Designing a minibinder against LptE

The target was the LPS-assembly lipoprotein LptE from Piscirickettsiaceae, and the sequence used may represent one domain of it. The binding site lay mainly across a set of its strands and a neighboring helix. The binder was a 63-residue miniprotein that met this surface with two helices. Every structure and outcome here is a computer prediction, and none was measured at the bench.

Target sequence: MASVYGKNRQAWAFWHWLAVIGLALSLTACGFHLKGTGPNAVAGFESIKFESTGGVRPDILRALKMQLTSTDVKIVDNAAQAEVILRFSPTQYTTSRTSISGQGDAASELIKMAQPIHVQEVATEKDILDTSVQAFRDRRIDNSAALASNRELMSIQQQMAADIASQIIDRINRARAEPAK

Starting binder sequence: SDEYLEHKIKVIRIVIKQAIEDIRDALRKAKRNGGGEEDIKKAIREIRDIIRQTIKNIERILQ

This is the structural model for those sequences.
């Protein structure tokens, strides 16, 4: 029958389409850096109140306070002075063993840090965000160099805390720009 | 190496599994809140943000 003519050309065209789709997906990732041009883009709010029942990691709070003050956001103690109230649930921190050594010790791990948050807009009394902001890191554990391994872990935790703080601010900005009417 | 790649794939699978559970939870929350138009819009926005967060975490793992 007449299928001989199209076989190699359709396979060649199929590979071209896969390459084009892959290139298009990679270009989408590059576009995400256009929002908030310049360092310390202006936050979509000028004042914020923190509320917590405890259990929030100090490094997350420290990173969040530093990032908010660097963008001229006031952290206030009085809800009447706040544009948004940010409520924290306890931080969830877990590790999962992803490989083991010949002696049965963990040789690598996946670290998950998750910060459940709830945000209320004070003027409207509407809940604009109820979510969990998450960061993941994997690392190799050197059981023969415990002091250096612990310093690496502390550095990773600080990086994850800063990442979570940045994501919290970004999520509040997005929720304020596209409120649930 | 093959060991490095196998490890990264294992980690990415865990991250994707977590994202799927988070999406299911977002849908369950919308249903629990009444399933109105406002609740569905909130869920869609949350799912979009879960996907964005997951992509960012996978990028970091692949670095």
């Amino acid at each position: 029958m007449a299928s001989v003519y199209g076989k190699n050309r359709q396979a060649w065209a199929f590979w071209h389409w896969l390459a084009v789709i892959g290139l298009a997906l990679s270009l989408t990732a590059c576009g995400f850096h256009l929002k908030g041009t310049g360092p310390n883009a202006v936050a979509g709010f000028e004042s914020i109140k923190f509320e917590s029942t405890g259990g929030v990691r100090p490094d997350i709070l420290r990173a969040l306070k530093m990032q908010l003050t660097s963008t001229d956001v006031k952290i206030v103690d009085n809800a009447a002075q706040a544009e948004v109230i940010l409520r924290f649930s306890p931080t969830q921190y877990t590790t999962s063993r992803t490989s083991i050594s010949g002696q049965g010790d963990a040789a690598s791990e996946l670290i998950k840090m998750a910060q459940p948050i709830h945000v209320q807009e004070v003027a409207t009394e509407k809940d604009i965000l109820d979510t969990s902001v998450q960061a993941f890191r994997d690392r190799r554990i050197d059981n023969s160099a415990a002091l250096a391994s612990n310093r690496e872990l502390m550095s990773i935790q600080q990086q994850m805390a800063a990442d979570i703080a940045s994501q919290i601010i970004d999520r509040i900005n997005r929720a304020r720009a596209e409120p649930a009417k | 190496s093959d060991e490095y790649l196998e490890h990264k794939i294992k980690v990415i699978r865990i991250v994707i599994k977590q994202a799927i559970e988070d999406i299911r939870d977002a849908l369950r929350k919308a249903k629990r809140n009444g399933g109105g138009e406002e609740d569905i819009k909130k869920a869609i926005r949350e799912i979009r943000d879960i996907i964005r967060q997951t992509i960012k975490n996978i990028e970091r793992i692949l670095q």

In the starting model, the binder's first helix ran across the strands, with V11, I14 and V15 against a patch formed by the target's T98, L110 and F136. Binder K8 made a salt bridge to target D138, and binder Q18 hydrogen-bonded to target K112. The second helix followed the target's backbone at Q134 and F136 and reached its charged residues D163, R171 and R174. Each new design was made by mutating the best one so far, the incumbent, and was compared with it. Mutation positions always refer to the binder.

The first design changed N to D at position 57, in the second helix, and ranked better than the start. The asparagine had rested on target F136 and hydrogen-bonded to the backbone of Q134 and F136. Aspartate, which lacks the amide's hydrogen-bond donor, kept none of this and put a negative charge near target D163. Binder Q53 also lost its hold on target Q134. Along the first helix, however, Y4 gained contact with target R140, and H7 with target S108 and D138. The local chemistry did not explain the improvement, though those distant gains may have contributed. This design became the incumbent.

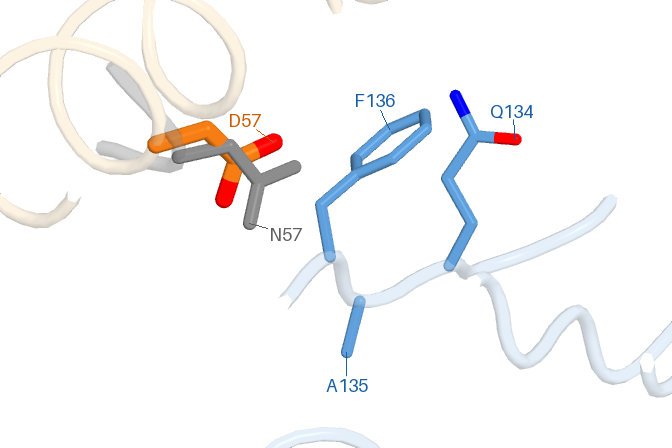
N to D at position 57 beside target Q134, A135 and F136, with the old side chain in gray, the new one in orange and target residues in blue. Only one of the repeated predictions is pictured each time, with dashes for its possible hydrogen bonds; the discussion ignores those that don't recur across predictions.

The next design combined Q to N at position 18, K to G at 29, R to L at 48 and R to S at 60. It ranked far worse, and the model could not place it on the target with confidence. In the incumbent, Q18 had bonded to target K112, K29 to the backbone of target D130, and R60 had formed a salt bridge with target D163, while R48 had no stable partner. Shortening several polar side chains could have cost those links, and glycine tends to weaken a helix, but no single mutation could be blamed.

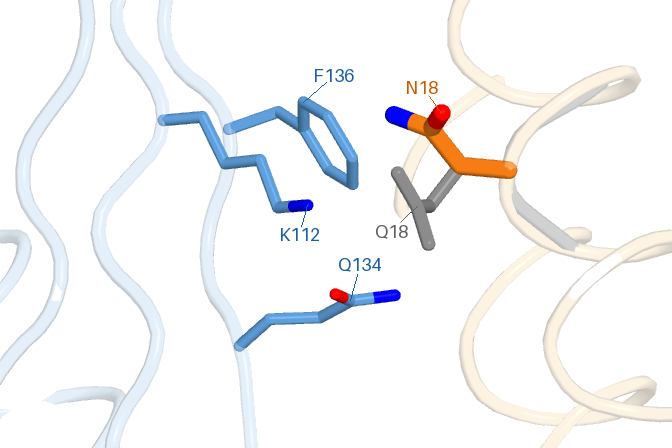
Q to N at position 18, overlaid on the incumbent's pose, with target K112, Q134 and F136.

Another design carried I to N at position 14, V to F at 15, D to K at 49 and I to V at 61. Computed binding fell steeply, leaving no reliable pose. Binder I14 and V15 had lain against target L110 and F136, D49 had formed salt bridges with target R171 and R174, and I61 had only grazed target D138. A polar group beside a leucine, a bulky ring in place of valine and a positive charge facing two arginines were all plausible liabilities, which this design could not separate.

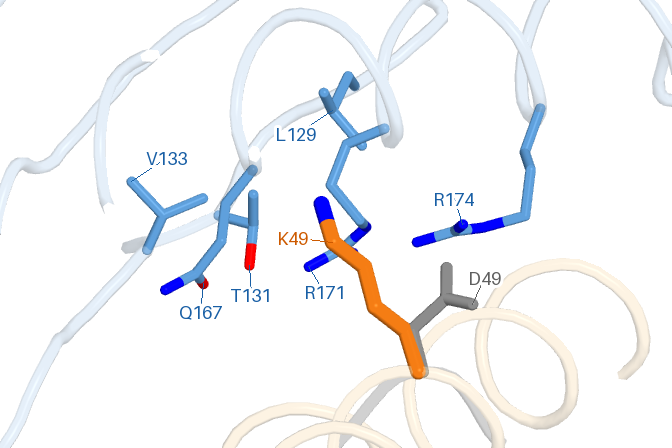
D to K at position 49, overlaid on the incumbent's pose, with target L129, T131, V133, Q167, R171 and R174.

Changing only V to L at position 11, in the first helix, was predicted to be very harmful. The valine had sat against target L110 and D138, and with leucine no convincing complex emerged. Leucine is just as hydrophobic but reaches farther, so the incumbent's particular arrangement may not have accommodated its shape. Without a dependable structure, that remained a guess.

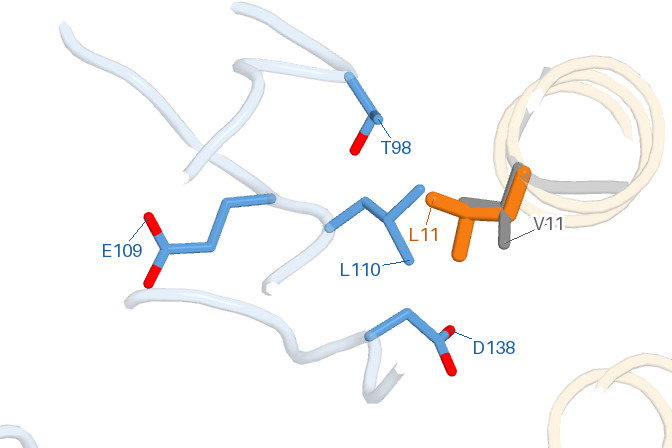
V to L at position 11, overlaid on the incumbent's pose, with target T98, E109, L110 and D138.

The following design made K to E at position 10, V to Q at 11, D to E at 49 and D to N at 57. It ranked far below the incumbent and had no trustworthy placement. Binder K10 had touched target T98, and glutamine brought a polar amide to where V11 had met target L110, probably a poor match. Position 49 kept its charge near the target's arginines on a longer side chain, and position 57 regained its starting residue. Their separate effects were unknown.

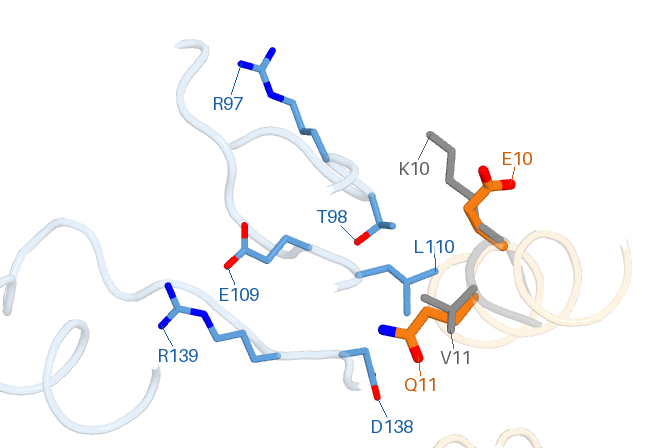
V to Q at position 11 and K to E at 10, overlaid on the incumbent's pose, with target R97, T98, E109, L110, D138 and R139.

Pairing V to L at position 11 with E to Q at 59 sent computed binding sharply down. The binder's position on the target was again uncertain. Its E59 had made no lasting contact, and removing that charge did not offset the leucine, which had already been enough to unsettle this incumbent.

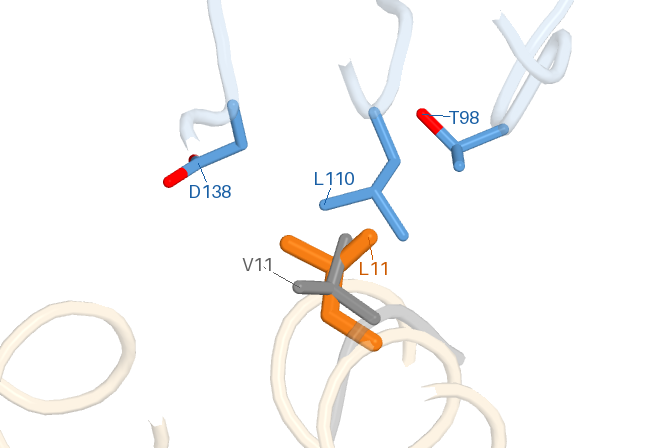
V to L at position 11, with target T98, L110 and D138.

A design with Y to D at position 4 and R to E at 48 ranked much worse. Binder Y4 had leaned on target R140, whereas the aspartate found no regular partner, and neither residue at position 48 had one. Binder H7 also lost contact with target S108, and K8 lost its salt bridge to target D138. These losses clustered at the start of the first helix, suggesting that end had loosened, although the two mutations also made the whole binder more negative.

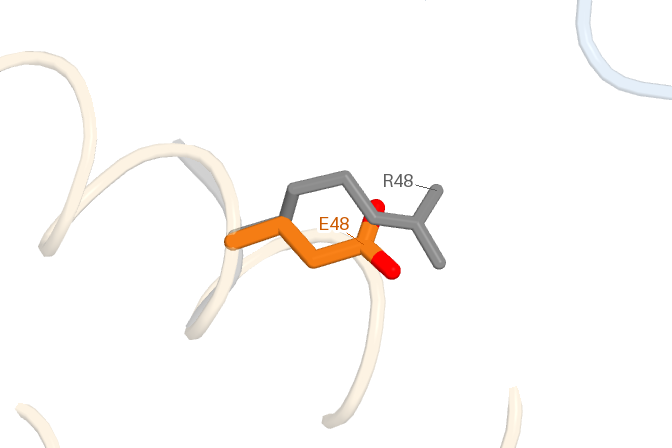
R to E at position 48, with the old binder overlaid on the new pose and no target residue close enough to draw.

Next came E to Q at position 3, H to K at 7, V to L at 11 and R to Q at 45. Together they were predicted to be strongly harmful, and no credible pose was found. Binder H7 had hydrogen-bonded to target T98, S108 and D138, an arrangement a flexible lysine might struggle to reproduce. Binder R45 had rested on target E178, and E3 had only skimmed the surface. Because the leucine alone had caused a similar drop, little could be learned about the other three.

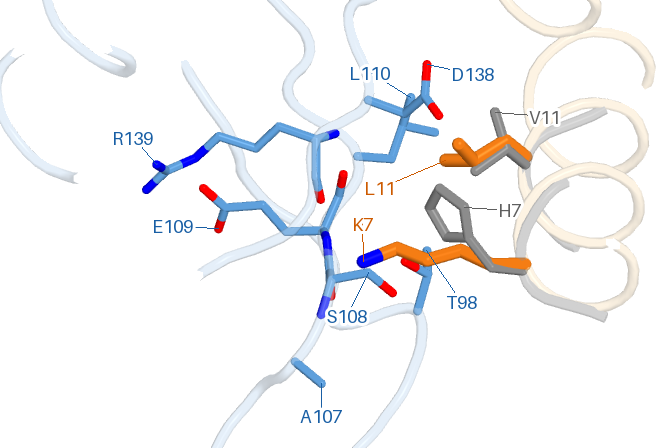
H to K at position 7 and V to L at 11, overlaid on the incumbent's pose, with target T98, A107, S108, E109, L110, D138 and R139.

The combination of K to R at position 8, I to V at 14, Q to L at 18 and R to K at 45 also ranked far worse, with its docking unresolved. The swaps at 8 and 45 preserved positive charge near target D138 and E178. Valine offered less surface to target L110, and leucine could not make glutamine's hydrogen bond to target K112. Individually modest changes may have added up.

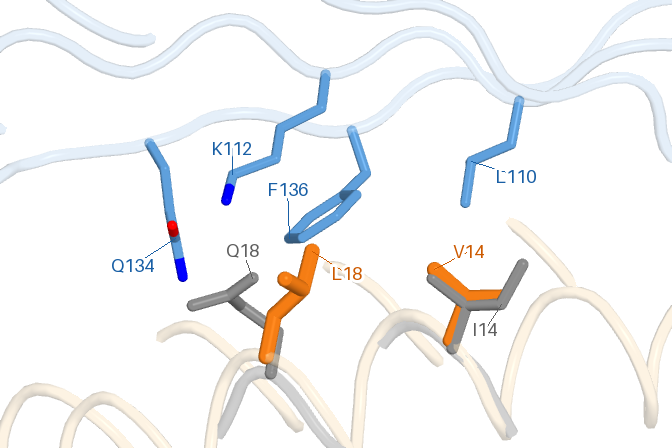
Q to L at position 18 and I to V at 14, overlaid on the incumbent's pose, with target L110, K112, Q134 and F136.

With I to V at position 14 alone, computed binding went down. The valine still touched target L110, but binder K10, a helical turn away, lost contact with target T98. Isoleucine's extra carbon probably helped seat this stretch of helix. The decline was smaller than in the previous design, so the other mutations there had apparently added to the damage.

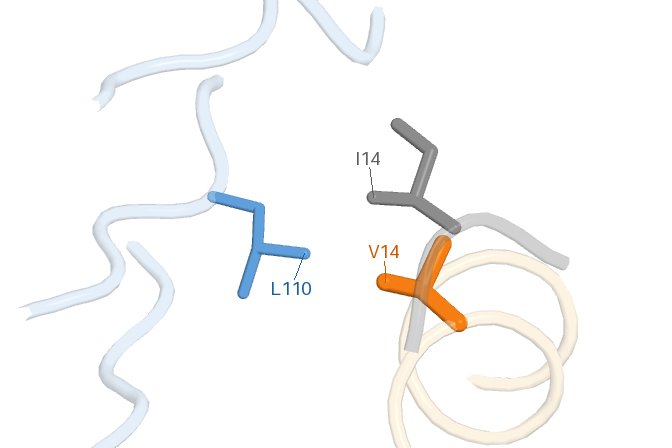
I to V at position 14, with target L110.

V to L at position 11 was then joined by R to I at 13, and the design ranked far worse. No dependable pose replaced the one in which binder V11 had met target L110 and D138. Binder R13 had held no consistent contact, and making it hydrophobic did not compensate. The incumbent still differed from the start only by D57.

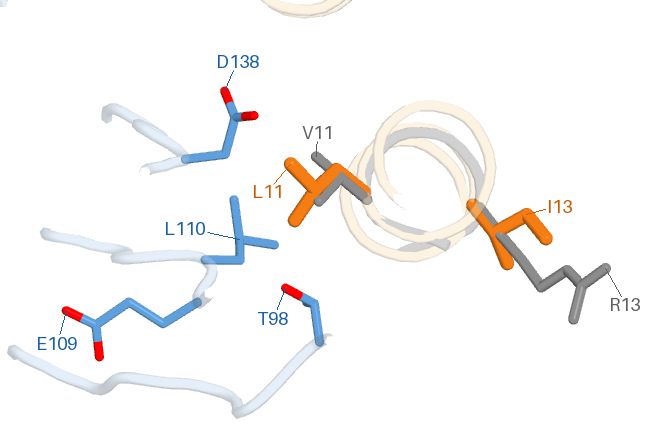
V to L at position 11 and R to I at 13, overlaid on the incumbent's pose, with target T98, E109, L110 and D138.

Changing Q to T at position 18 along with I to L at 61 raised computed binding. Threonine kept the contact with target F136 but gave up the hydrogen bond to K112. Where isoleucine had merely brushed target D138, leucine settled against F136, R137 and D138, and binder D57 now touched F136 too. This outweighed, or at least accompanied, lost contacts from binder Y4 to target R140, V11 to D138, and K42 to the backbone of D127. Leucine branches farther from the backbone than isoleucine and may have fitted the strand better, but neither mutation was tested alone. Both passed into the new incumbent.

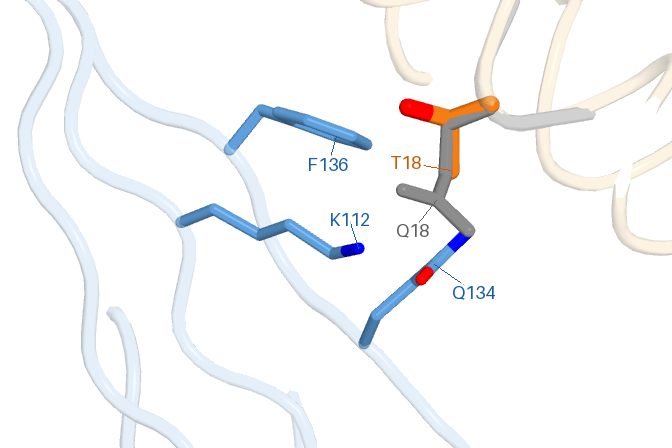
Q to T at position 18, with target K112, Q134 and F136.

K to R at position 41 was predicted to be harmless, ranking about level with the incumbent. Both positively charged side chains made only glancing contact with target K181, as suited a neutral swap at the rim of the interface. Binder V11 picked up a contact with target T98 without apparent benefit, and the mutation was not kept.

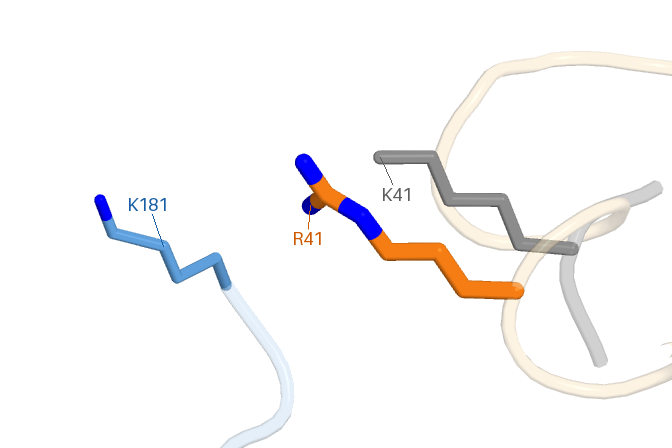
K to R at position 41, with target K181.

The design with R to P at position 48 ranked worse. The arginine had just reached target E178, and proline had no persistent contact. Elsewhere, binder V11 gained target T98, L61 gained target L110, and K29 formed a salt bridge with target D130, so the contacts did not account for the decline. Proline cannot donate a backbone hydrogen bond and may have strained the second helix.

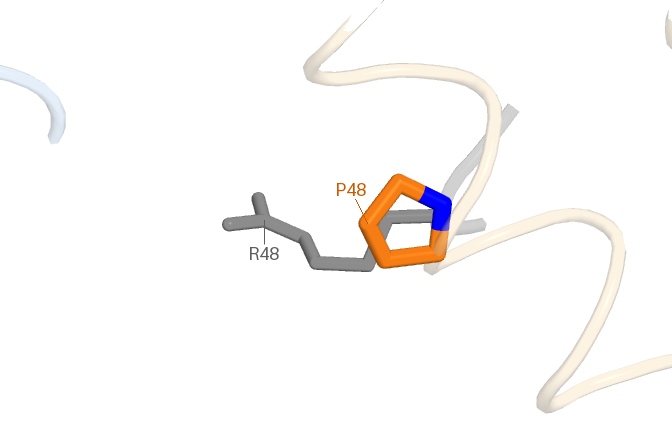
R to P at position 48, with the old binder overlaid on the new pose and no target residue near enough to show.

A further design brought together V to L at position 11, T to Q at 18, D to N at 57 and R to Y at 60. It ranked better and became the incumbent. Where valine had touched only target L110, leucine spanned T98, L110 and D138. Binder Q18 recovered its hydrogen bond to target K112, and N57 again bonded to the backbone of target Q134 and F136 while lying against A135 and F136. Tyrosine kept arginine's contact with target R137 without placing two positive charges together. Binder K42 and R45 bonded to the backbone of target D127 and I128, though H7 lost its hydrogen bonds to target T98 and D138.

No one mutation could take the credit. Still, L11 had appeared only in much poorer designs until then, and N57 had earlier ranked below D57. Their value probably depended on their neighbors, which now included Y60 and L61.

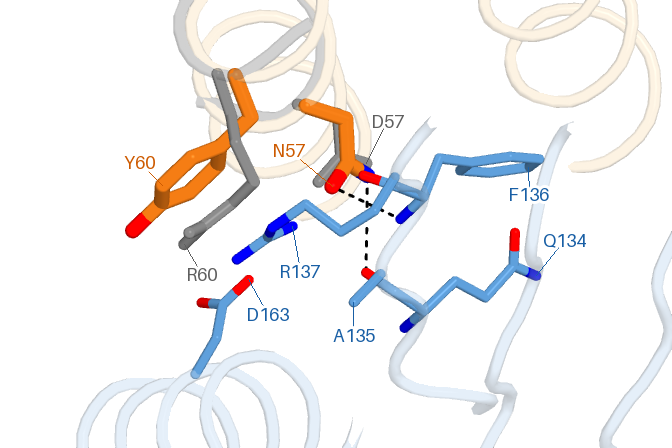
D to N at position 57 and R to Y at 60, with the old binder overlaid on the new pose, beside target Q134, A135, F136, R137 and D163.

That design was the best overall, ranking far above the start with a confidently predicted interface. Since positions 18 and 57 had returned to their original residues, it differed from the start only by L11, Y60 and L61.

Final binder sequence: SDEYLEHKIKLIRIVIKQAIEDIRDALRKAKRNGGGEEDIKKAIREIRDIIRQTIKNIEYLLQ

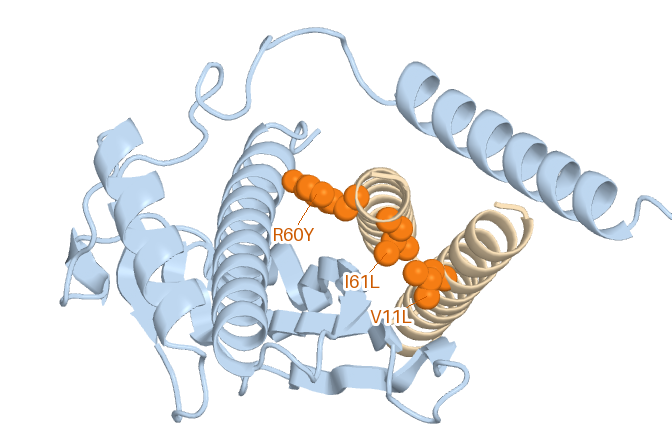
The whole final complex, with the target in pale blue, the binder in pale orange and side chains that differ from the start as orange spheres.

For this target, the predictions favored hydrophobic side chains at binder positions 11, 14 and 15, covering target T98, L110 and F136. Isoleucine was preferred to valine at 14, while leucine at 11 was favored only in the design that also had Y60 and L61, the pair lying against target R137. Polar contacts surrounded this patch in the best model: binder K8 and D49 paired with the opposite charges of target D138 and R174, Q18 bonded to target K112, and the amides of Q53 and N57 met the strand backbone at target Q134 and F136. Neither Q18 nor N57 was indispensable, and position 41 tolerated arginine as well as lysine. The predictions argued against proline at 48 in the second helix and, less firmly because these came with other mutations, against polar residues at 11 or 14, a positive charge at 49, and acidic residues at 4 and 48 together.